# Side-chain swaps in a nanobody against ribonuclease VapC

Target, bacterial ribonuclease VapC: MLAIDTNLIVRYLTGDHPQQSQRARVLIDGQPVFVAKTVMLEVEWVLRSAYEHDPADVRRALRAFAGLPSVTIEDGSVVAAALDLAERGMDFADALHLCTSAHCEGFASFDRRFVTTAKAAGYQHVREA

Starting binder, a 123-residue nanobody (VHH): EVQLLESGGGEVQPGGSLRLSCAASGFTFSKYNMSWYRQAPGKQREWVSTIARRRVTNYAESVKGRFTISRDNAKNTLYLQMSSLRAEDTAVYYCAKDNSMLTAEDGGFELYWGQGTLVTVKP

A model of the two together, with the target as the first chain:
């Protein structure tokens, strides 16, 4: 499998550079590729911040990308769970941090809104620091 | 229905400047990448520049540093400021709506474009 970086995925998803986007499509569609979960985190941030896409559109694009037959995501079920939490209003980075830490006895945060949202979604081990 | 109406073309001397405009309707303009393409006589259409939703811009190497793409999402209008024009920039310029996986409506990679506006740089 070939590991791919953030910019390849951004070009693939946005199509905003037809030459590089076409090369990204040939590469990603034409062979098995691997995506680290930290790369997925960066792609979400770039699309939402630099490109100013609506978070819902970004989440839909990330789900569609992860479902491509050539694409393998590191800890894909964890990333999928994080996207589900983000759909409920949690920041995607926070959701990914929480879902990656499911084996831990708890998760501490200074962010009261994050704690409230996580508990409402069934993550009762999350607490105010 | 998607409609794209280009304007601002004309004749100009080498080294001169023009500003092209494209009035867009029939879709949520602010959600899509918008692009300029051009076609010189006897050649295939070629990509000139793309602006993603707001500020991220990309340019073909042949126009980088001379052309500036911009958009006004409130007016549903795309612009191309062309400067330092050369004879090889003579072409019909087309405004295009780019679809992508980030669009809410279809997720496909299809281009819609208008009828074009002619730019002639005199020899």
């Amino acid at each position: 499998m070939l590991a791919i970086d953030t910019n390849l995925i951004v070009r693939y998803l946005t199509g905003d550079h037809p030459q590089q986007s076409q090369r990204a499509r040939v590469l990603i569609d034409g062979q098995p590729v691997f995506v680290a979960k930290t790369v997925m985190l960066e792609v979400e941030w770039v699309l939402r911040s630099a490109y100013e896409h609506d978070p819902a559109d970004v989440r839909r694009a990330l789900r569609a990308f992860a479902g491509l037959p050539s694409v393998t995501i590191e800890d894909g079920s964890v990333v999928a769970a994080a996207l589900d939490l983000a759909e409920r209003g949690m920041d995607f980075a926070d959701a990914l941090h929480l879902c990656t830490s499911a084996h831990c006895e708890g998760f501490a945060s200074f962010d009261r809104r994050f704690v409230t949202t996580a508990k409402a979604a069934g993550y009762q081990h999350v607490r105010e620091a | 229905e998607v409609q794209l109406l280009e304007s601002g073309g004309g004749e100009v001397q080498p080294g001169g400047s023009l500003r092209l405009s494209c009035a867009a309707s029939g879709f949520t303009f602010s959600k899509y990448n918008m692009s300029w393409y051009r076609q010189a006589p006897g050649k295939q259409r070629e990509w000139v520049s793309t602006i993603a939703r707001r500020r991220v811009t990309n340019y073909a190497e042949s126009v980088k540093g001379r052309f500036t793409i911009s958009r006004d999402n409130a007016k549903n209008t795309l612009y191309l400021q062309m400067s330092s024009l050369r004879a090889e920039d003579t072409a019909v310029y087309y405004c295009a709506k780019d679809n992508s996986m980030l669009t809410a409506e279809d997720g496909g990679f299809e281009l819609y474009w208008g009828q074009g506006t002619l730019v002639t740089v005199k020899p």

Every structure and binding outcome described here is a computational prediction, not a measurement. Residues are numbered sequentially along each chain, without an antibody numbering scheme.

The site spans helices and loops in two stretches of the target, roughly Arg11 to Gln19 and Leu47 to Ala64. In the starting design, the binder's CDR1 residue Asn33, framework residue Trp47 and CDR2 residues Thr50 and Asn58 face the first stretch. Its CDR2 residues Ala52, Arg53, Arg54 and Val56 meet the second, around target Tyr51, Glu52 and His53. From CDR3, binder Met101 and Leu102 reach both stretches.

Each candidate makes one swap in the binder and is compared with the baseline, the best design up to that point.

## Thr50Ser

With Thr50Ser in place, the nanobody is predicted to bind the target worse than the starting design does. Binder Thr50, in CDR2, rests against target Asp16, whereas the serine candidate cannot be placed reliably on the target. Serine keeps the hydroxyl but lacks the methyl group, which suggests that this small piece of packing matters. Thr50 stays.

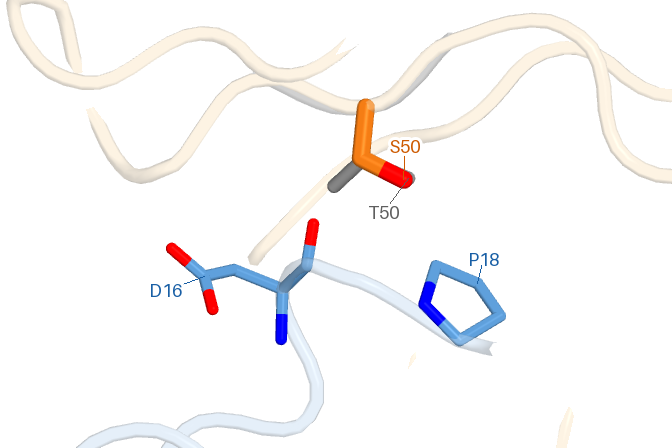
Thr50Ser beside target Asp16 and Pro18, with the old side chain in gray, the new one in orange and target residues in blue. In every panel, a dashed line is a polar contact in that particular model; the description keeps to bonds found in a majority of the models.

## Asn58His

The Asn58His candidate's modelled grip on the target is tighter than the baseline's. Binder Asn58, in CDR2, hydrogen-bonds to target Arg11 and to both the side chain and backbone of Asp16, while lying against Asp16 and His17. Histidine keeps that packing and a hydrogen bond to Asp16, but gives up the bonds to Arg11 and the backbone. Elsewhere, binder Asn33 gains contact with target Asp16, and binder Arg53 with target Tyr51.

The broader imidazole ring may cover this surface better while still giving the aspartate a polar partner. Asn58His joins the baseline.

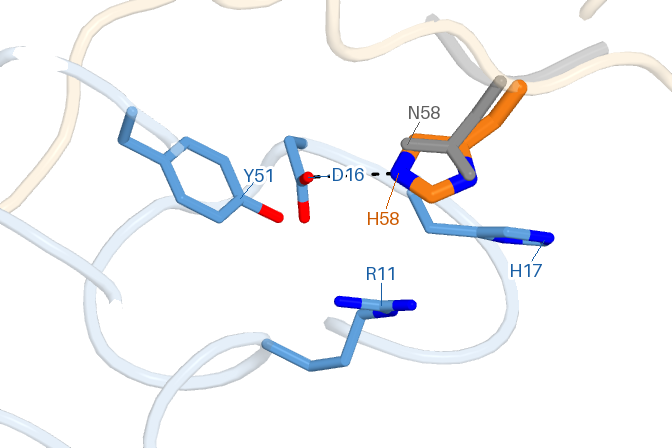
Asn58His with target Arg11, Asp16, His17 and Tyr51.

## Val56Gln

The predicted change in binding for Val56Gln is a large decrease. Binder Val56, in CDR2, lies against target Tyr51, a natural pairing of a compact hydrocarbon with an aromatic residue. The glutamine candidate has no dependable bound arrangement, so its contacts are unknown. A longer, flexible, polar side chain is probably a poor substitute for that close fit. Val56 is kept.

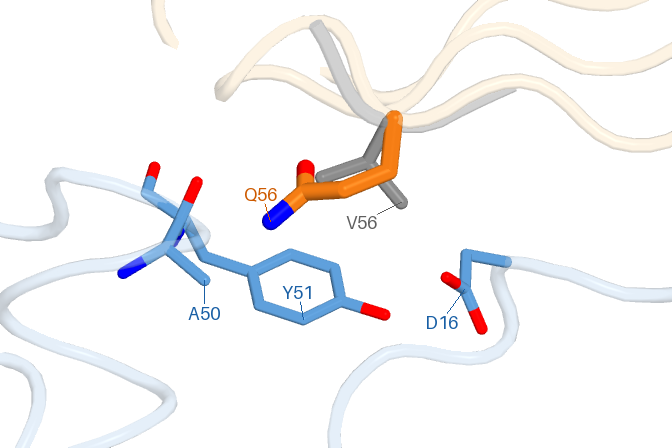
Val56Gln, laid onto the earlier design's pose, with target Asp16, Ala50 and Tyr51.

## Asn33Thr

The complex with the Asn33Thr candidate is predicted to be less tight than the baseline complex. Binder Asn33, in CDR1, hydrogen-bonds to the backbone of target Thr14 and leans on Asp16, while threonine only grazes these residues. Binder Arg55 gains a salt bridge to target Glu52, but binder Arg53 loses its packing against target Tyr51. Threonine's hydroxyl sits closer to the main chain than asparagine's amide and probably cannot reach the same partner. Asn33 remains.

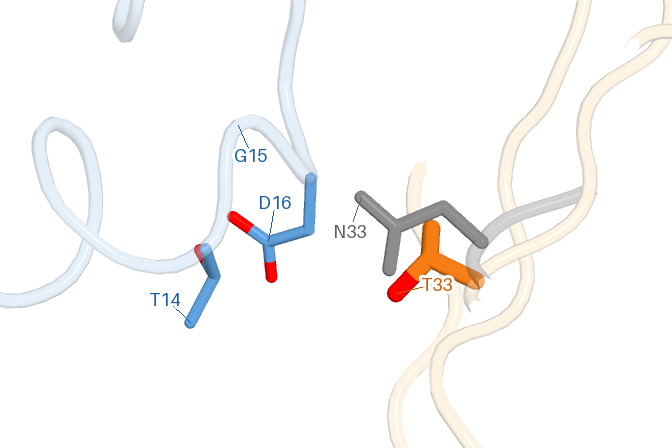
Asn33Thr with target Thr14, Gly15 and Asp16.

## Val56Tyr

In computed binding, the Val56Tyr candidate falls far short of the baseline. Valine's contact with target Tyr51 gives way to a complex whose geometry is too uncertain to interpret. Two tyrosines can stack in principle, but this CDR2 position may lack room for a ring. Together with the glutamine result, this points to a preference for a small nonpolar side chain. The swap is dropped.

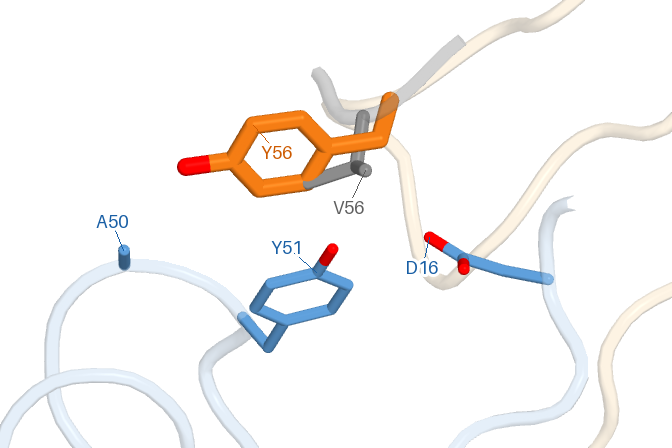
Val56Tyr with target Asp16, Ala50 and Tyr51.

## Leu102Glu

With Leu102Glu in place, the nanobody is expected to bind far worse. Binder Leu102, in CDR3, nestles among target Leu13, Thr14, Leu47, His53, Val58 and Ala61, a largely hydrophobic pocket built from both stretches of the site. No convincing pose emerges with glutamate. Burying a carboxylate there would likely strip away its water with little compensation. The baseline keeps Leu102.

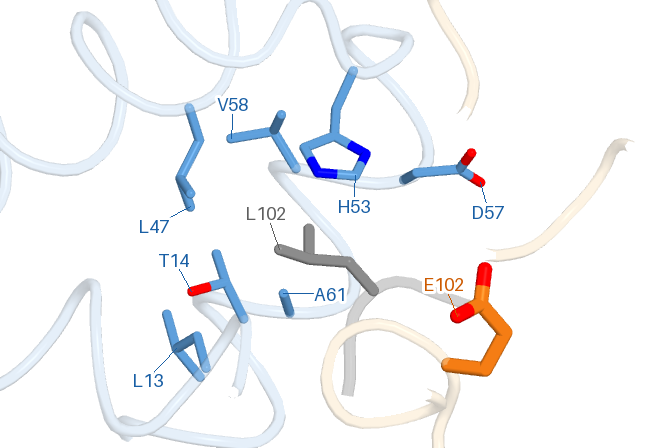
Leu102Glu with target Leu13, Thr14, Leu47, His53, Asp57, Val58 and Ala61.

## His58Ala

The His58Ala candidate's predicted hold on the target is much looser than the baseline's. Binder His58 hydrogen-bonds to target Asp16 and sits against Asp16 and His17; with alanine, the nanobody's placement becomes uncertain. A methyl group can neither form that bond nor cover the same surface, and the swap does not separate these two likely costs. His58 is retained.

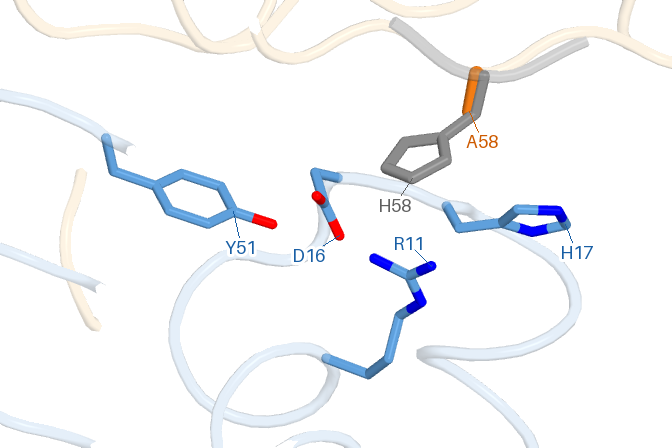
His58Ala with target Arg11, Asp16, His17 and Tyr51.

## Leu102Thr

For Leu102Thr, the computed effect on binding is a steep decrease. Leucine reaches target Leu13, Leu47, Val58 and their neighbours, whereas the threonine candidate yields no trustworthy complex. Threonine is neutral, so charge cannot be the only problem at this position. Being shorter and partly polar, it would probably leave the pocket underfilled. The baseline is unchanged.

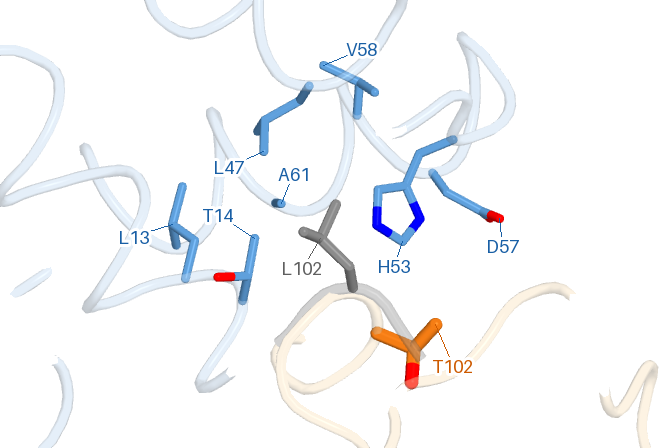
Leu102Thr with target Leu13, Thr14, Leu47, His53, Asp57, Val58 and Ala61.

## Leu102Asn

The Leu102Asn candidate is predicted to form a far weaker complex than the baseline. Once more, replacing the leucine that occupies the target's pocket leaves the binding mode unresolved. Asparagine branches at the same point as leucine but ends in a polar amide, so a similar outline appears insufficient without a hydrocarbon surface. Leu102 stays.

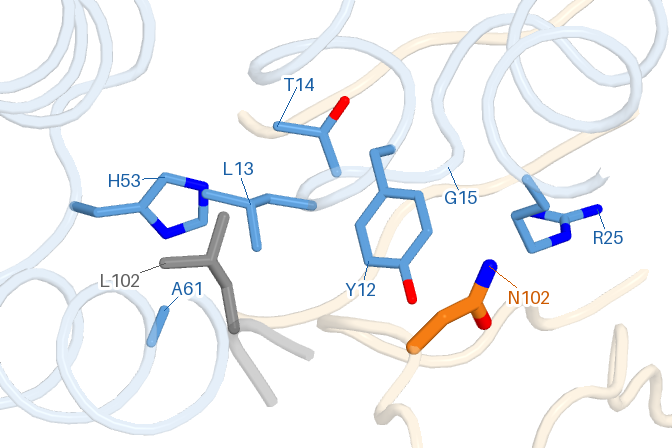
Leu102Asn, laid onto the earlier design's pose, with target Tyr12, Leu13, Thr14, Gly15, Arg25, His53 and Ala61.

## Asp98Asn

The Asp98Asn candidate outperforms the baseline in predicted binding. Binder residue 98, at the start of CDR3, only brushes target Gly15, whether it is aspartate or asparagine. The new contacts arise in CDR2, where binder Arg55 forms a salt bridge with target Glu52 and binder Val56 extends its packing to target Ala50.

Removing a negative charge while keeping the shape might ease the approach to the target or alter how the loop settles, but the local contacts do not explain the gain. Asp98Asn is carried forward alongside Asn58His.

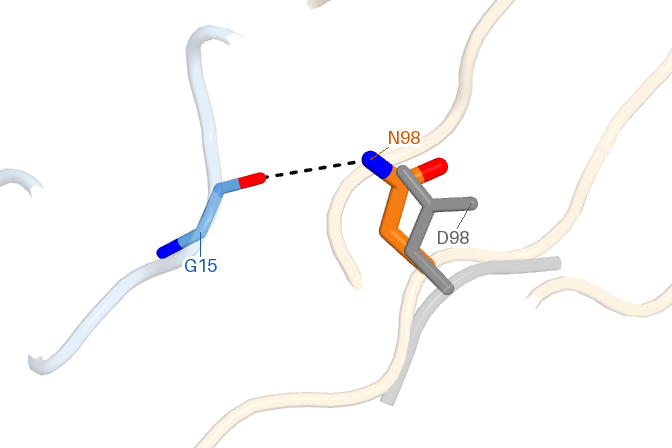
Asp98Asn with target Gly15.

## Arg53Ser

With Arg53Ser in place, the nanobody is predicted to bind far better. In the baseline, binder Arg53 in CDR2 lies along target Tyr51 and His53 and hydrogen-bonds to His53 and the backbone of Glu52. Serine instead bonds to the backbone of target Ala50 and fits against Tyr51 and Glu52. The salt bridge from binder Arg55 to target Glu52 disappears.

A short hydroxyl side chain may let the loop seat closely without the cost of immobilizing a long, charged arginine. Arg53Ser enters the baseline with Asn58His and Asp98Asn.

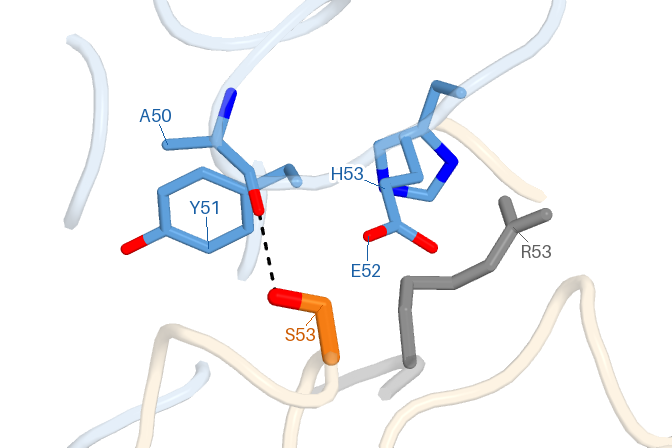
Arg53Ser with target Ala50, Tyr51, Glu52 and His53.

## Val56Tyr revisited

Made on the current baseline, Val56Tyr gives a much looser modelled grip. This time the contacts can be read: tyrosine touches target Ala50 and Tyr51, just as valine does, but binder Ser53 loses its packing against target Glu52. The bulky ring may prop the neighbouring part of CDR2 away from the surface, consistent with the earlier results for larger residues here. Val56 remains.

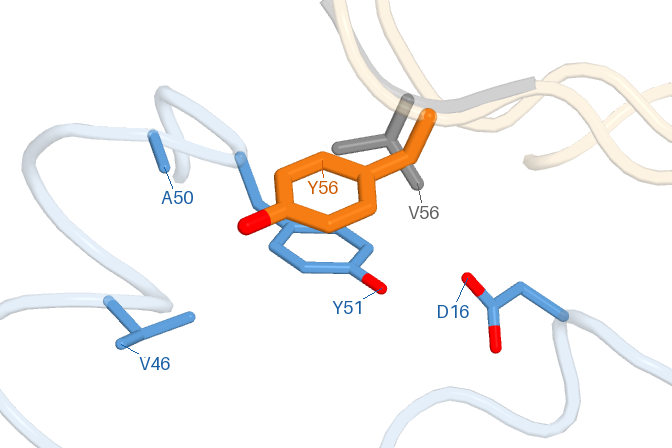
Val56Tyr with target Asp16, Val46, Ala50 and Tyr51.

## Thr50Met

Predicted binding decreases with Thr50Met. Both threonine and methionine rest against target Asp16, so the contacts offer no clear cause. Methionine is longer, more flexible and has no hydroxyl. Since serine also fares worse, threonine's compact, branched shape may be what suits the space beside the aspartate. Thr50 is kept.

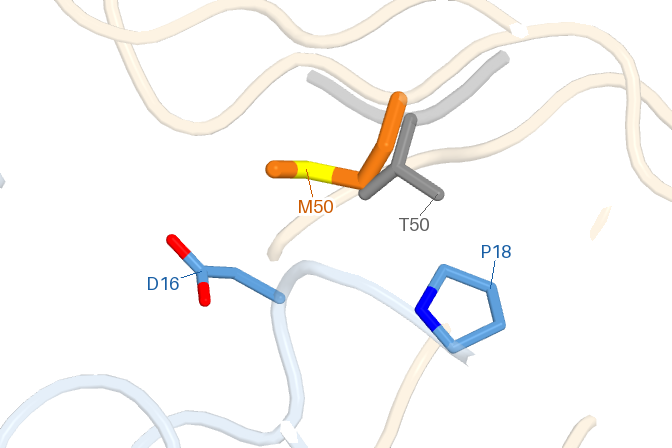
Thr50Met with target Asp16 and Pro18.

## Ser53Asn

The Ser53Asn complex is computed to hold together less tightly than the baseline complex. Asparagine preserves the hydrogen bond to the backbone of target Ala50 but loses serine's packing against Tyr51 and Glu52. Farther away, the backbone of binder Leu102 loses a hydrogen bond to target Arg60, and binder Phe109 parts from target Gly15. Binder Arg55 regains its salt bridge to target Glu52.

The bond to Ala50 alone therefore seems insufficient, and serine's advantage over both asparagine and arginine may lie in its small size. Ser53 stays.

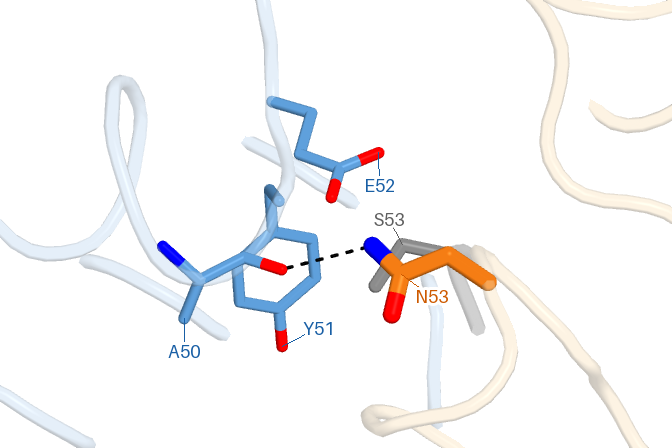
Ser53Asn with target Ala50, Tyr51 and Glu52.

## His58Glu

The His58Glu candidate trails the baseline in predicted binding. Glutamate contacts target Arg11 and His17 and forms a salt bridge with Arg11, while binder Thr50 gains a hydrogen bond to the backbone of target Asp16. However, histidine's hydrogen bond to Asp16 is gone, and a negative charge now sits close to that aspartate. This loss and the repulsion plausibly outweigh the new contacts. His58 is retained.

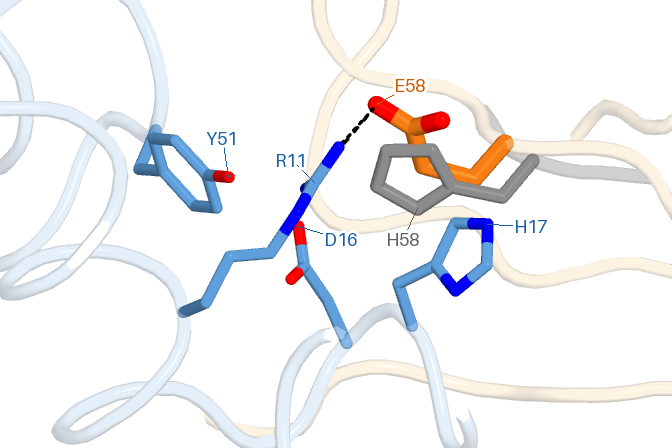
His58Glu with target Arg11, Asp16, His17 and Tyr51.

## Asn33Arg

With Asn33Arg in place, the nanobody is expected to bind far worse. In this baseline, binder Asn33 hydrogen-bonds to the backbone of target Thr14. Arginine keeps that bond, adds one to the backbone of target Gly15, and spreads over Thr14, Gly15 and Asp16. These richer contacts do not account for the decline, although confining a large, charged side chain against the target may cost more than it returns. The swap is not carried forward.

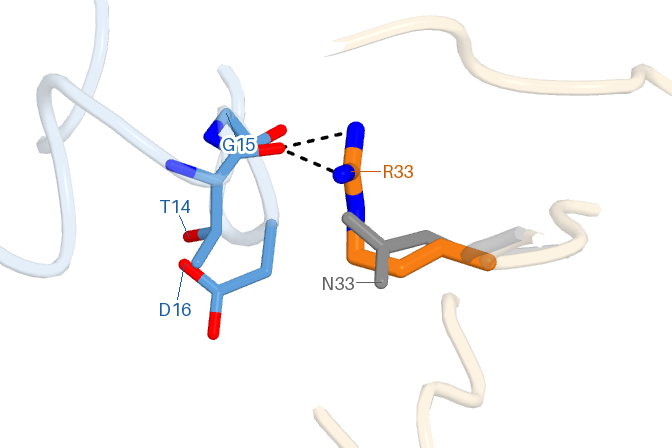
Asn33Arg with target Thr14, Gly15 and Asp16.

## The resulting design

The best design overall is Arg53Ser/Asn58His/Asp98Asn. It is predicted to bind far better than the starting nanobody, and its interface is modelled with confidence.

Final binder: EVQLLESGGGEVQPGGSLRLSCAASGFTFSKYNMSWYRQAPGKQREWVSTIASRRVTHYAESVKGRFTISRDNAKNTLYLQMSSLRAEDTAVYYCAKNNSMLTAEDGGFELYWGQGTLVTVKP

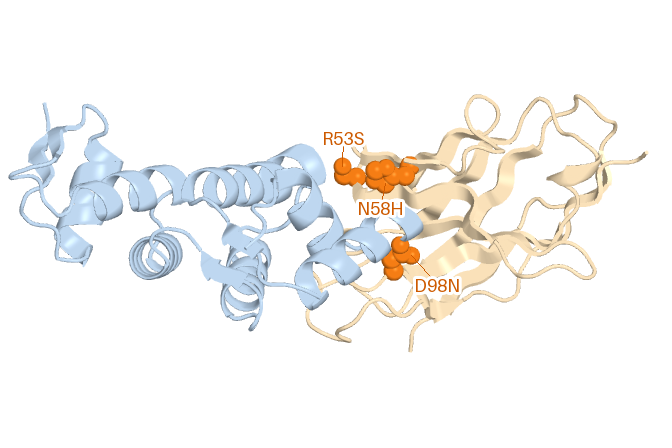
The whole final complex, with the target in pale blue, the binder in pale orange and the side chains of Arg53Ser/Asn58His/Asp98Asn as orange spheres.

## What the target wants from a binder

The predictions favor a hydrophobic anchor at binder position 102, where leucine fills the pocket around target Leu13, Leu47, Val58 and Ala61. Beside it, binder Met101 contacts target Tyr12, Leu13 and Ala64, and binder Trp47 covers target His17 and Pro18, though neither is tested by a swap. At the interface margin, neutral asparagine is preferred to aspartate at binder position 98.

Around target Ala50 and Tyr51, compact binder side chains do best: serine at 53 to bond to the backbone while packing closely, and valine at 56 for nonpolar contact. Along target Thr14 to His17, the favored binder residues are asparagine at 33 to reach the backbone, threonine at 50 to fit against Asp16, and histidine at 58 to combine packing with a hydrogen bond to that aspartate.

In the binder, the predictions disfavor polar or charged residues at 102, larger ones at 53 and 56, an acid or a truncation at 58, and both the shorter and longer replacements tried at 33 and 50. Extra contacts alone are a poor guide: the salt bridge from binder Arg55 to target Glu52 appears in better and worse candidates alike and is absent from the best. Side chains matched in size and polarity to their own patch of the target give the strongest predicted binding.